# Nanobody substitutions against the UPF0102 protein HY57_06260

The target is HY57_06260, a UPF0102 family protein from Xanthomonadales. The site addressed here combines one face of a helix with a neighboring strand and the surrounding loops.

Target sequence: MRAAGAAFEQRACVELQRAGFVLLDRNYTTRYGELDLVMLEGDTVVFVEVRHRLHASHGGAAASVTASKQARLVAAAQLWLSTHPKHAQHACRFDVVSYDGAGANARMAHWRHAFESC

Starting nanobody (VHH): QVQLQESGGGLVQPGGSLRLSCAASGFTSDRALTSWVRQAPGEGREWVSYIFFDDDVTYYARSVKGRFTIARDNVKNTLYLLMDSLKSDDTAVYYCARFNFNSQSGIMRLHWGQGTQVTVSS

Structure prediction before any mutation:
Amino acid sequence: MRAAGAAFEQRACVELQRAGFVLLDRNYTTRYGELDLVMLEGDTVVFVEVRHRLHASHGGAAASVTASKQARLVAAAQLWLSTHPKHAQHACRFDVVSYDGAGANARMAHWRHAFESC
Amino acid sequence: QVQLQESGGGLVQPGGSLRLSCAASGFTSDRALTSWVRQAPGEGREWVSYIFFDDDVTYYARSVKGRFTIARDNVKNTLYLLMDSLKSDDTAVYYCARFNFNSQSGIMRLHWGQGTQVTVSS
């Protein structure tokens, strides 16, 4: 699975806002990695990784993020929270939004709590 | 339970030095960004420095670069901030901050200590 382009990131942002999420930041870039979307759901800060695949593949598991990518996203999230103290006391989590297929017909799936223990 | 305890603050004259310590307990993550953050009276929190456990890469805010040094002692689970050439603008409460990642739930929280006061005045 490859990183989504700007169009899919915008679609994810819109869909999450319709679901009641509030956008806090986007495309936050560090030397360790980039946070695609930083959202707020209630009192929880949600870091959203947006991914796109042209072909639906293997077994019904959520689109997974490699352990190396997870570590980089965790590092970037830690830096974001350290520079945004208004949100620093809240719990946070990582979600994945995946798009399978081409163009406007790509199917969206939202995977809550996508970073589970090894 | 996780705890962070800062110490080493105090009153110092301009040009002086201090070493801050942050003792950590109860944390399970070994890949945590550990930071020093300060808050001057009437101001928002300002990020001062951070260090990553894995590669000991360090970062400093422009206002402190060249004067402050961050270091970590993994045996004692303690973070240090060596502050040299102190200026009145460095007067603030200094906090350390560290994440705790619960790998079973996937929930991450940033924890802060209670802070230690640094006052630079003649």
């Amino acid at each position: 699975m490859r990183a989504a382009g700007a169009a899919f990131e915008q679609r994810a942002c819109v869909e999450l806002q319709r679901a009641g999420f509030v956008l806090l930041d986007r495309n936050y870039t560090t030397r360790y990695g980039e946070l695609d979307l930083v959202m707020l759901e209630g009192d929880t800060v949600v870091f959203v990784e947006v991914r796109h695949r042209l072909h639906a593949s293997h077994g019904g598991a959520a689109a997974s993020v490699t352990a190396s990518k997870q570590a980089r996203l965790v590092a970037a999230a830690q830096l974001w929270l350290s520079t945004h103290p208004k949100h620093a006391q809240h719990a946070c989590r990582f979600d994945v939004v995946s798009y399978d297929g081409a163009g406007a017909n790509a199917r969206m799936a939202h995977w809550r709590h996508a970073f589970e223990s090894c | 339970q996780v705890q962070l305890q800062e110490s080493g603050g105090g009153l110092v004259q301009p040009g002086g030095s201090l070493r801050l310590s942050c003792a950590a307990s109860g944390f399970t993550s070994d890949r945590a960004l550990t930071s020093w953050v300060r808050q001057a009276p009437g101001e928002g929190r300002e990020w001062v420095s951070y260090i990553f456990f894995d590669d000991d890469v360090t970062y400093y805010a422009r206002s402190v670069k060249g004067r402050f040094t961050i270091a970590r002692d993994n045996v004692k689970n303690t973070l240090y901030l060596l502050m040299d050439s102190l200026k009145s603008d460095d007067t603030a409460v200094y906090y350390c901050a560290r994440f705790n990642f619960n790998s079973q739930s996937g929930i991450m929280r940033l924890h802060w200590g209670q802070g230690t006061q640094v006052t630079v005045s003649s």

Numbering runs sequentially along each chain, without an antibody scheme. On the target, the helix presents A71, V74, A75, Q78, L79, L81 and S82, while the strand supplies C92, R93 and F94. All structures and outcomes below are computed, and none has been tested in the laboratory. Each mutant is built on and compared with the baseline, the best design so far.

## R109L

What happens when leucine replaces R109 in the binder's CDR3 loop? The substitution is computed to be unfavorable. Arginine rests against target A91, whereas the mutant cannot be placed reliably on the target. A long, polar side chain may suit this spot better than a purely hydrophobic one.

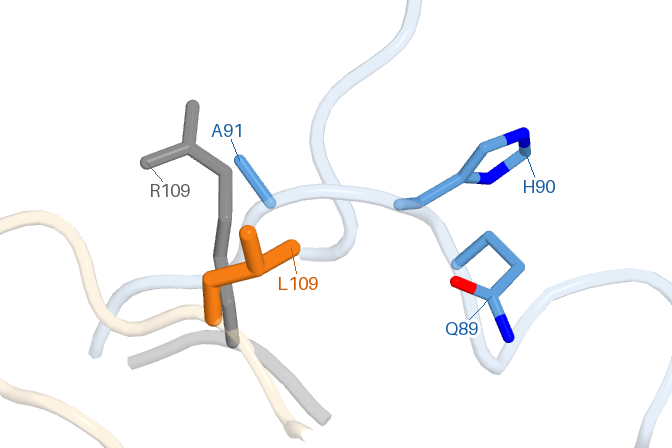
R109L, with the old side chain in gray, the new one in orange and target Q89, H90 and A91 in blue. Only one of the repeated predictions is pictured each time, with dashes for its possible hydrogen bonds; only those that persist from model to model count as bonds in the text.

## R31L

How does the same exchange fare at binder R31, in CDR1? It is predicted to be helpful, and the mutant becomes the baseline. Arginine only grazes target A71 and Q78, while leucine packs against A71 and hydrogen bonds to Q78 through its backbone. A compact, nonpolar group probably fits this alanine-bearing helix better.

The binder also shifts: its W47, Y50 and F101 gain contacts with target P85, S82 and F94, respectively, and its W112 leaves target A88.

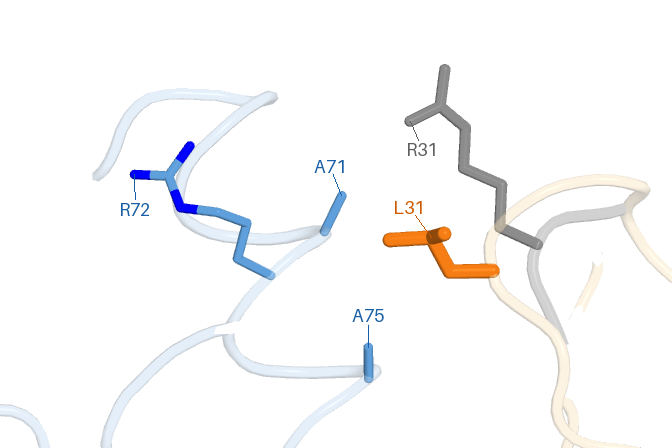
R31L beside target A71, R72 and A75.

## L110Y

What does tyrosine do in place of CDR3 residue L110? This mutant scores far below the baseline. Leucine packs against target A88, but no dependable arrangement emerges with tyrosine, whose rigid ring and hydroxyl may need more room than there is.

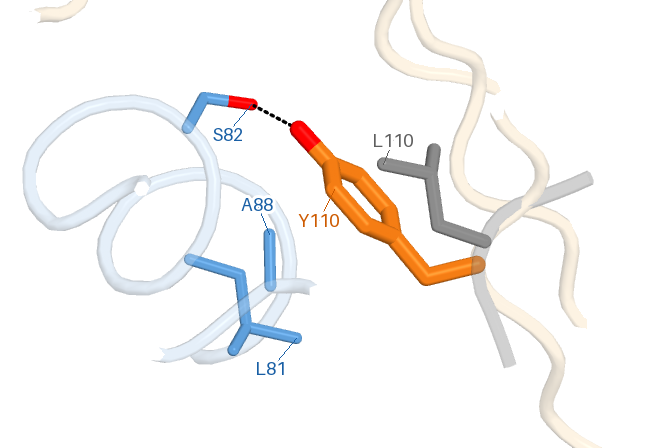
L110Y near target L81, S82 and A88.

## F101V

How does valine compare with F101 in CDR3? The predicted effect is negative. Phenylalanine reaches a hydrophobic cluster of target V74, F94 and F115, while valine, apparently too short, merely brushes target S117.

The binder moves and makes new contacts with target Y32, A75 and Q78, but its L31 loses the hydrogen bond to Q78, and its W47 leaves target S82 and P85.

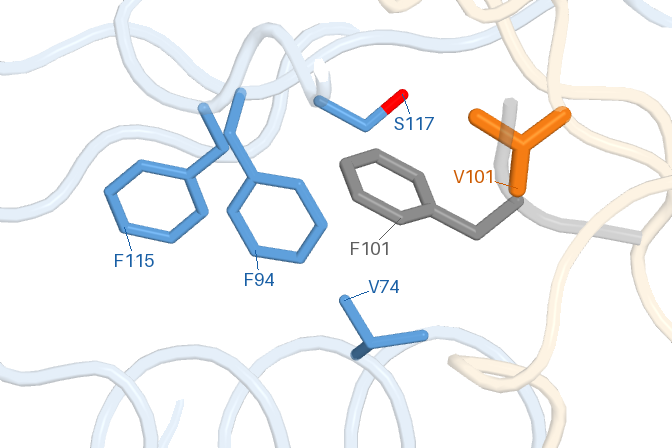
F101V with target V74, F94, F115 and S117.

## M108L

What if CDR3 residue M108 becomes leucine? The change is computed to be strongly favorable, making R31L+M108L the baseline. Methionine packs against target A77, Q78, C92 and F94. Leucine retains the packing on Q78 and F94, along with the main-chain hydrogen bond to C92. Elsewhere, binder L33 gains target S82, and binder L110 loosens from target A88.

The contacts alone do not explain so large a gain. Leucine may fill the space with less loss of flexibility than methionine.

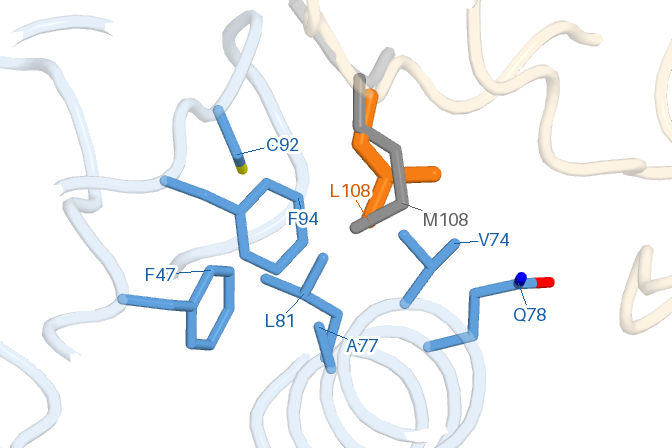
M108L among target F47, V74, A77, Q78, L81, C92 and F94.

## F99K

What follows from putting lysine at F99 in CDR3? It is expected to hurt badly. The ring lies against target Q78 and L81, and with lysine the modelled complex becomes uncertain. The likely cost is trading a broad nonpolar surface for a charge that needs water.

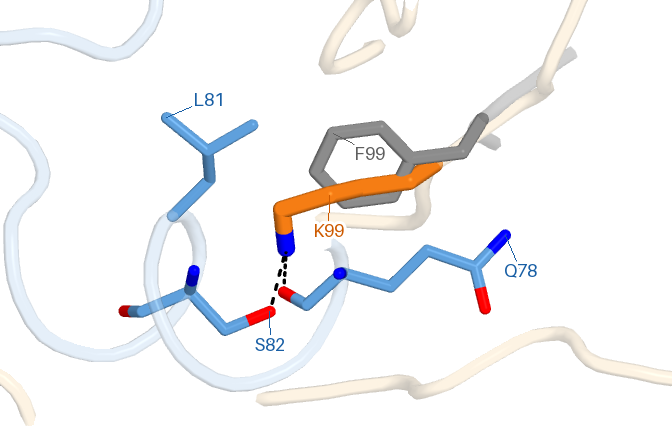
F99K next to target Q78, L81 and S82.

## F52M

How does methionine serve at F52 in CDR2? The mutant scores far below the baseline. Phenylalanine spans target Y32, A75, Q78 and L79, whereas methionine keeps only Y32 and adds A71. Both are hydrophobic, so the flat ring's shape seems important for bridging the target's loop and helix.

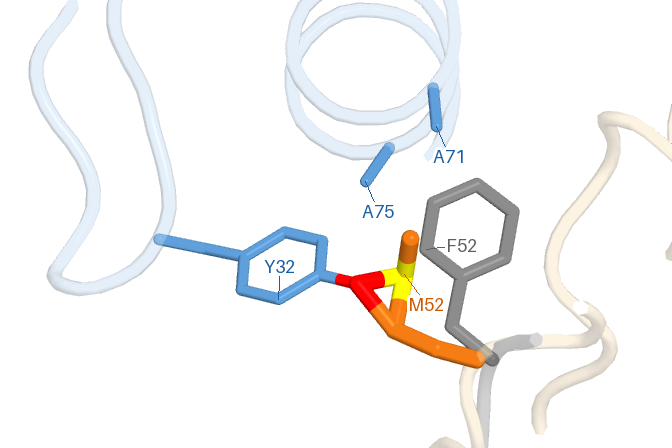
F52M with target Y32, A71 and A75, the old binder laid onto the new pose.

## I107T

What is the effect of threonine at CDR3 residue I107? It is predicted to be very harmful. Packing moves from target A91 to C92 as the binder shifts. Binder L33 and Y50 lose target S82, and binder W47 loses target P85. The larger, nonpolar isoleucine may help set the angle of the whole nanobody.

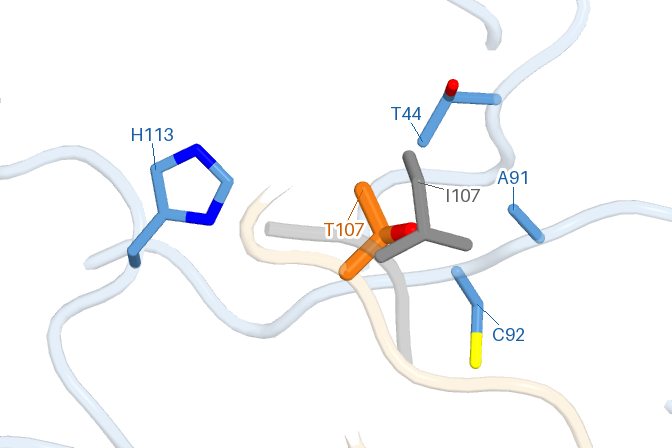
I107T with target T44, A91, C92 and H113, the old binder superposed on the new pose.

## G106I

What happens if G106 in CDR3 becomes isoleucine? The predicted effect is strongly negative. Glycine lightly touches target C92, R93, F94, F115 and E116, and the mutant has no well-defined placement. A branched side chain could crowd these residues or prevent a backbone bend that glycine allows.

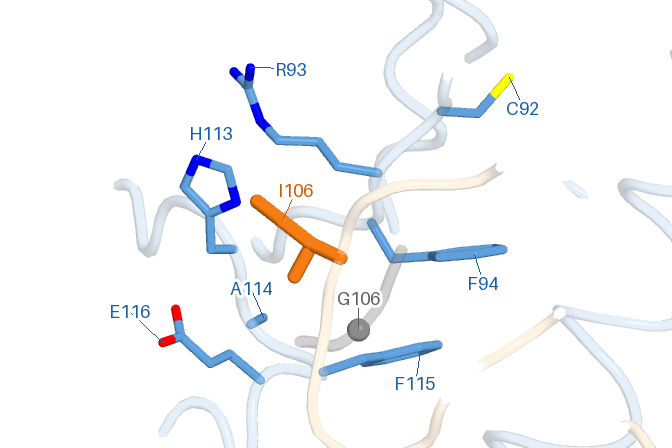
G106I laid onto the earlier pose, with target C92, R93, F94 and H113 through E116.

## F101M

How does methionine fare at binder F101? This substitution is computed to be highly unfavorable. The ring's packing against target V74, F94 and F115 gives way to an unreliable model of the complex. Together with F101V, this suggests that the cluster needs aromatic shape as well as hydrophobicity.

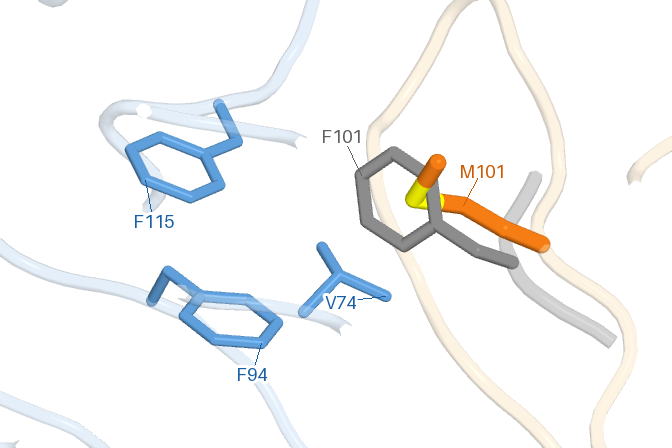
F101M superposed on the earlier pose, beside target V74, F94 and F115.

## L108N

What does asparagine do at binder L108? It is expected to hurt greatly. Leucine lies against target Q78 and F94, but the mutant finds no convincing fit. Since asparagine is roughly similar in shape, the probable problem is its polar amide in nonpolar surroundings.

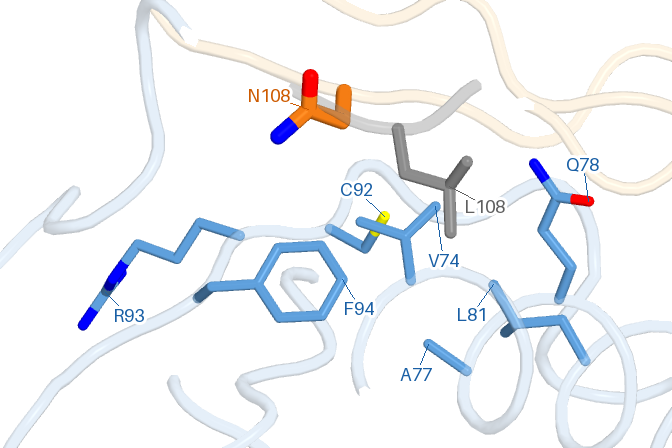
L108N among target V74, A77, Q78, L81 and C92 through F94.

## L33N

And what about asparagine at L33 in CDR1? The mutant falls far below the baseline. Leucine packs along target Q78, L79 and S82 while its backbone hydrogen bonds to Q78. With asparagine the binder's position is unresolved, plausibly because an amide is a poor partner for L79.

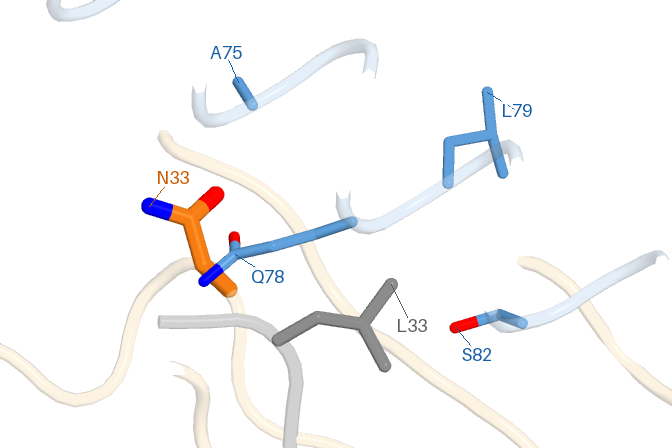
L33N facing target A75, Q78, L79 and S82.

## A32S

How does serine compare with A32 in CDR1? The predicted effect is positive, and the baseline becomes R31L+A32S+M108L. Alanine and serine both just skim target Q78, so the contacts do not explain the gain. The added hydroxyl might steady the loop or interact with water.

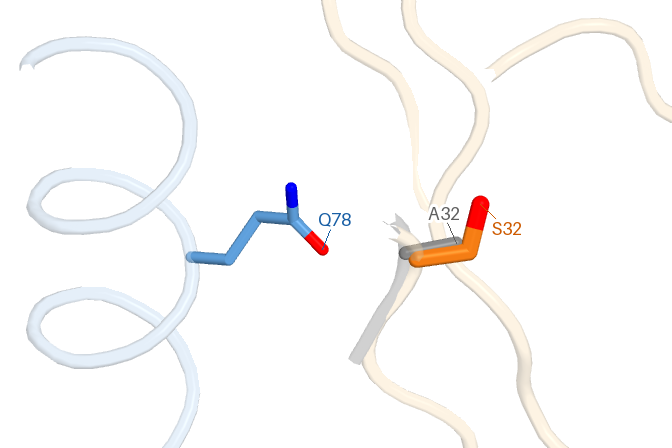
A32S beside target Q78.

## L110W

What if tryptophan takes the place of binder L110? It is predicted to be very harmful. Leucine now makes only glancing contact with target A88, yet tryptophan leaves the docking in doubt. As with tyrosine, a bulky ring may keep the binder from settling against the target.

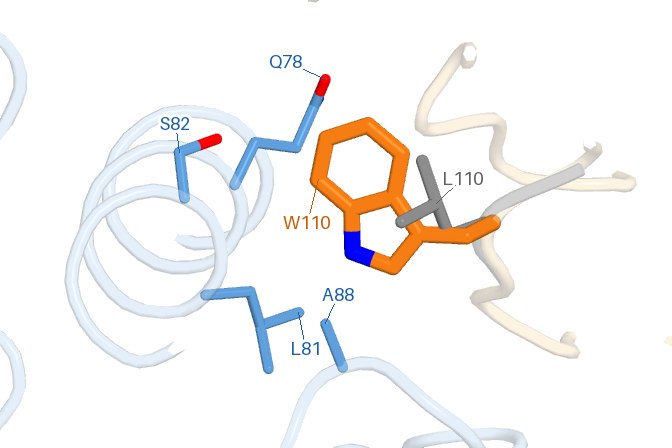
L110W laid onto the earlier pose, with target Q78, L81, S82 and A88.

## L108F

How does phenylalanine perform at binder L108? The substitution is computed to be strongly unfavorable. The ring keeps the main-chain bond to target C92 and packs against V74, C92, F94 and F115, but gives up Q78.

The binder shifts, gaining helix contacts through its L33 and F99. However, it loses the hydrogen bond from L31 to target Q78 and the packing of L33 on target S82 and W47 on target P85. An oversized side chain can apparently make contacts of its own while unseating others.

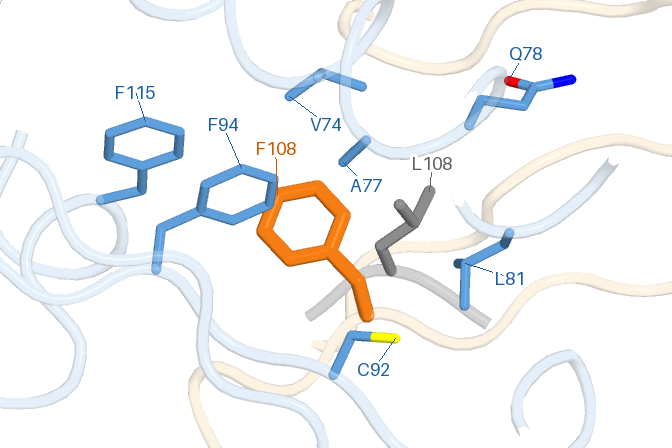
L108F among target V74, A77, Q78, L81, C92, F94 and F115.

## L108K

What does lysine do at the same position? This mutant scores far below the baseline. Leucine's fit against target Q78 and F94 is replaced by no trustworthy binding geometry. Burying a charge here is probably costly, consistent with the asparagine result.

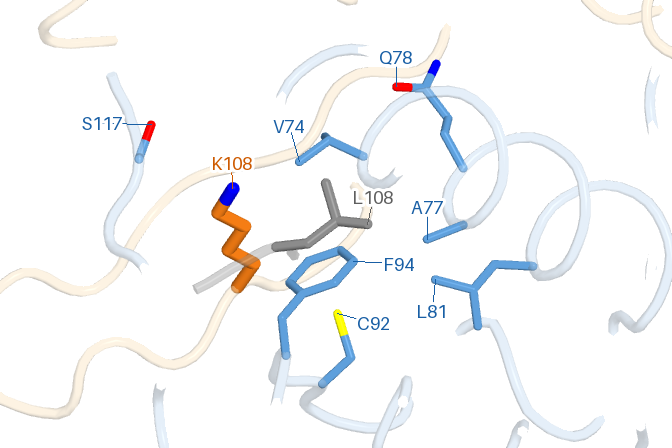
L108K with target V74, A77, Q78, L81, C92, F94 and S117.

## L31I

What changes when binder L31 becomes its isomer, isoleucine? The swap is predicted to be harmless but no improvement, so leucine stays. In this baseline, leucine packs against target A75 and hydrogen bonds to Q78 through its backbone, while isoleucine holds no consistent contact. The contacts do not account for the tie, though it hints that R31L helps partly by removing arginine.

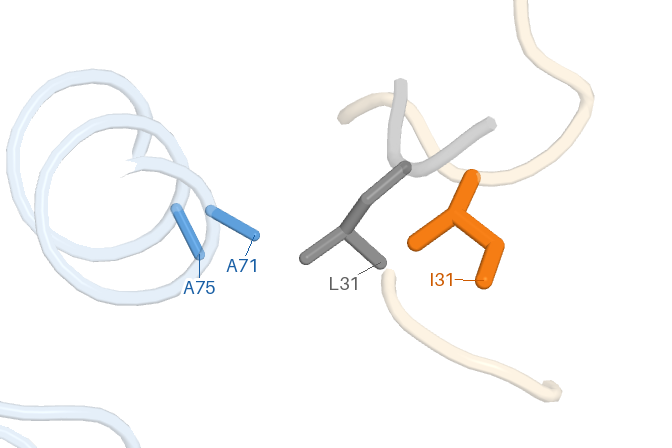
L31I near target A71 and A75.

## I107T with A32S present

How does I107T behave now that the binder carries S32? Again, it is expected to hurt severely. Both side chains lightly touch target A91, C92, R93 and H113, and threonine also grazes T44. The binder moves, however, and its L31 and L33 lose their hydrogen bonds to target Q78, with L33 also leaving target S82. In both backgrounds, the damage seems to arise away from the substitution.

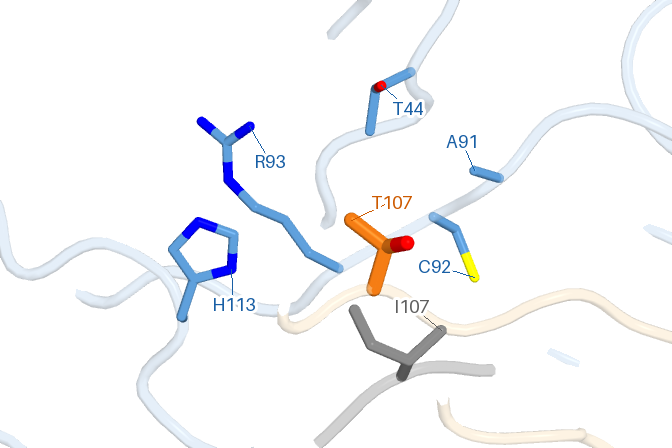
I107T beside target T44, A91, C92, R93 and H113.

## R31L+A32S+M108L

The best design overall is R31L+A32S+M108L, which scores far above the start and has a confidently predicted interface.

Final nanobody: QVQLQESGGGLVQPGGSLRLSCAASGFTSDLSLTSWVRQAPGEGREWVSYIFFDDDVTYYARSVKGRFTIARDNVKNTLYLLMDSLKSDDTAVYYCARFNFNSQSGILRLHWGQGTQVTVSS

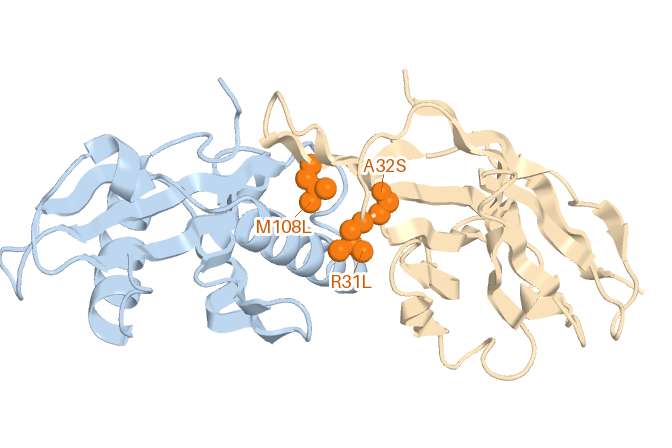
The final complex, with the target in pale blue, the binder in pale orange and the R31L+A32S+M108L side chains as orange spheres.

## What this target wants from a binder

The predictions favor closely fitted hydrophobic side chains supported by backbone hydrogen bonds. Along the target helix, binder L31 and L33 bond to Q78, while binder L33, Y50 and F52 cover target L79. Binder position 31 accepts leucine or isoleucine, and serine is preferred to alanine at 32. Phenylalanine is favored at binder 52 against target Y32, at 99 against target Q78 and L81, and at 101 against target V74, F94 and F115.

At binder 108, which packs against target F94 and bonds to the C92 backbone, leucine does better than the flexible, polar, charged and aromatic alternatives tried. Polar contacts complete the modelled interface: binder D55 forms a salt bridge with target R31, and binder S103 and Q104 hydrogen bond to target S117, although no mutant tests these positions.

The predictions argue against polar or charged replacements at binder 33, 99, 107 and 108, against removing the interface phenylalanines, and against aromatic rings at 108 or 110. They also favor keeping binder G106, I107 and R109, which appear to matter despite their modest contact with the target.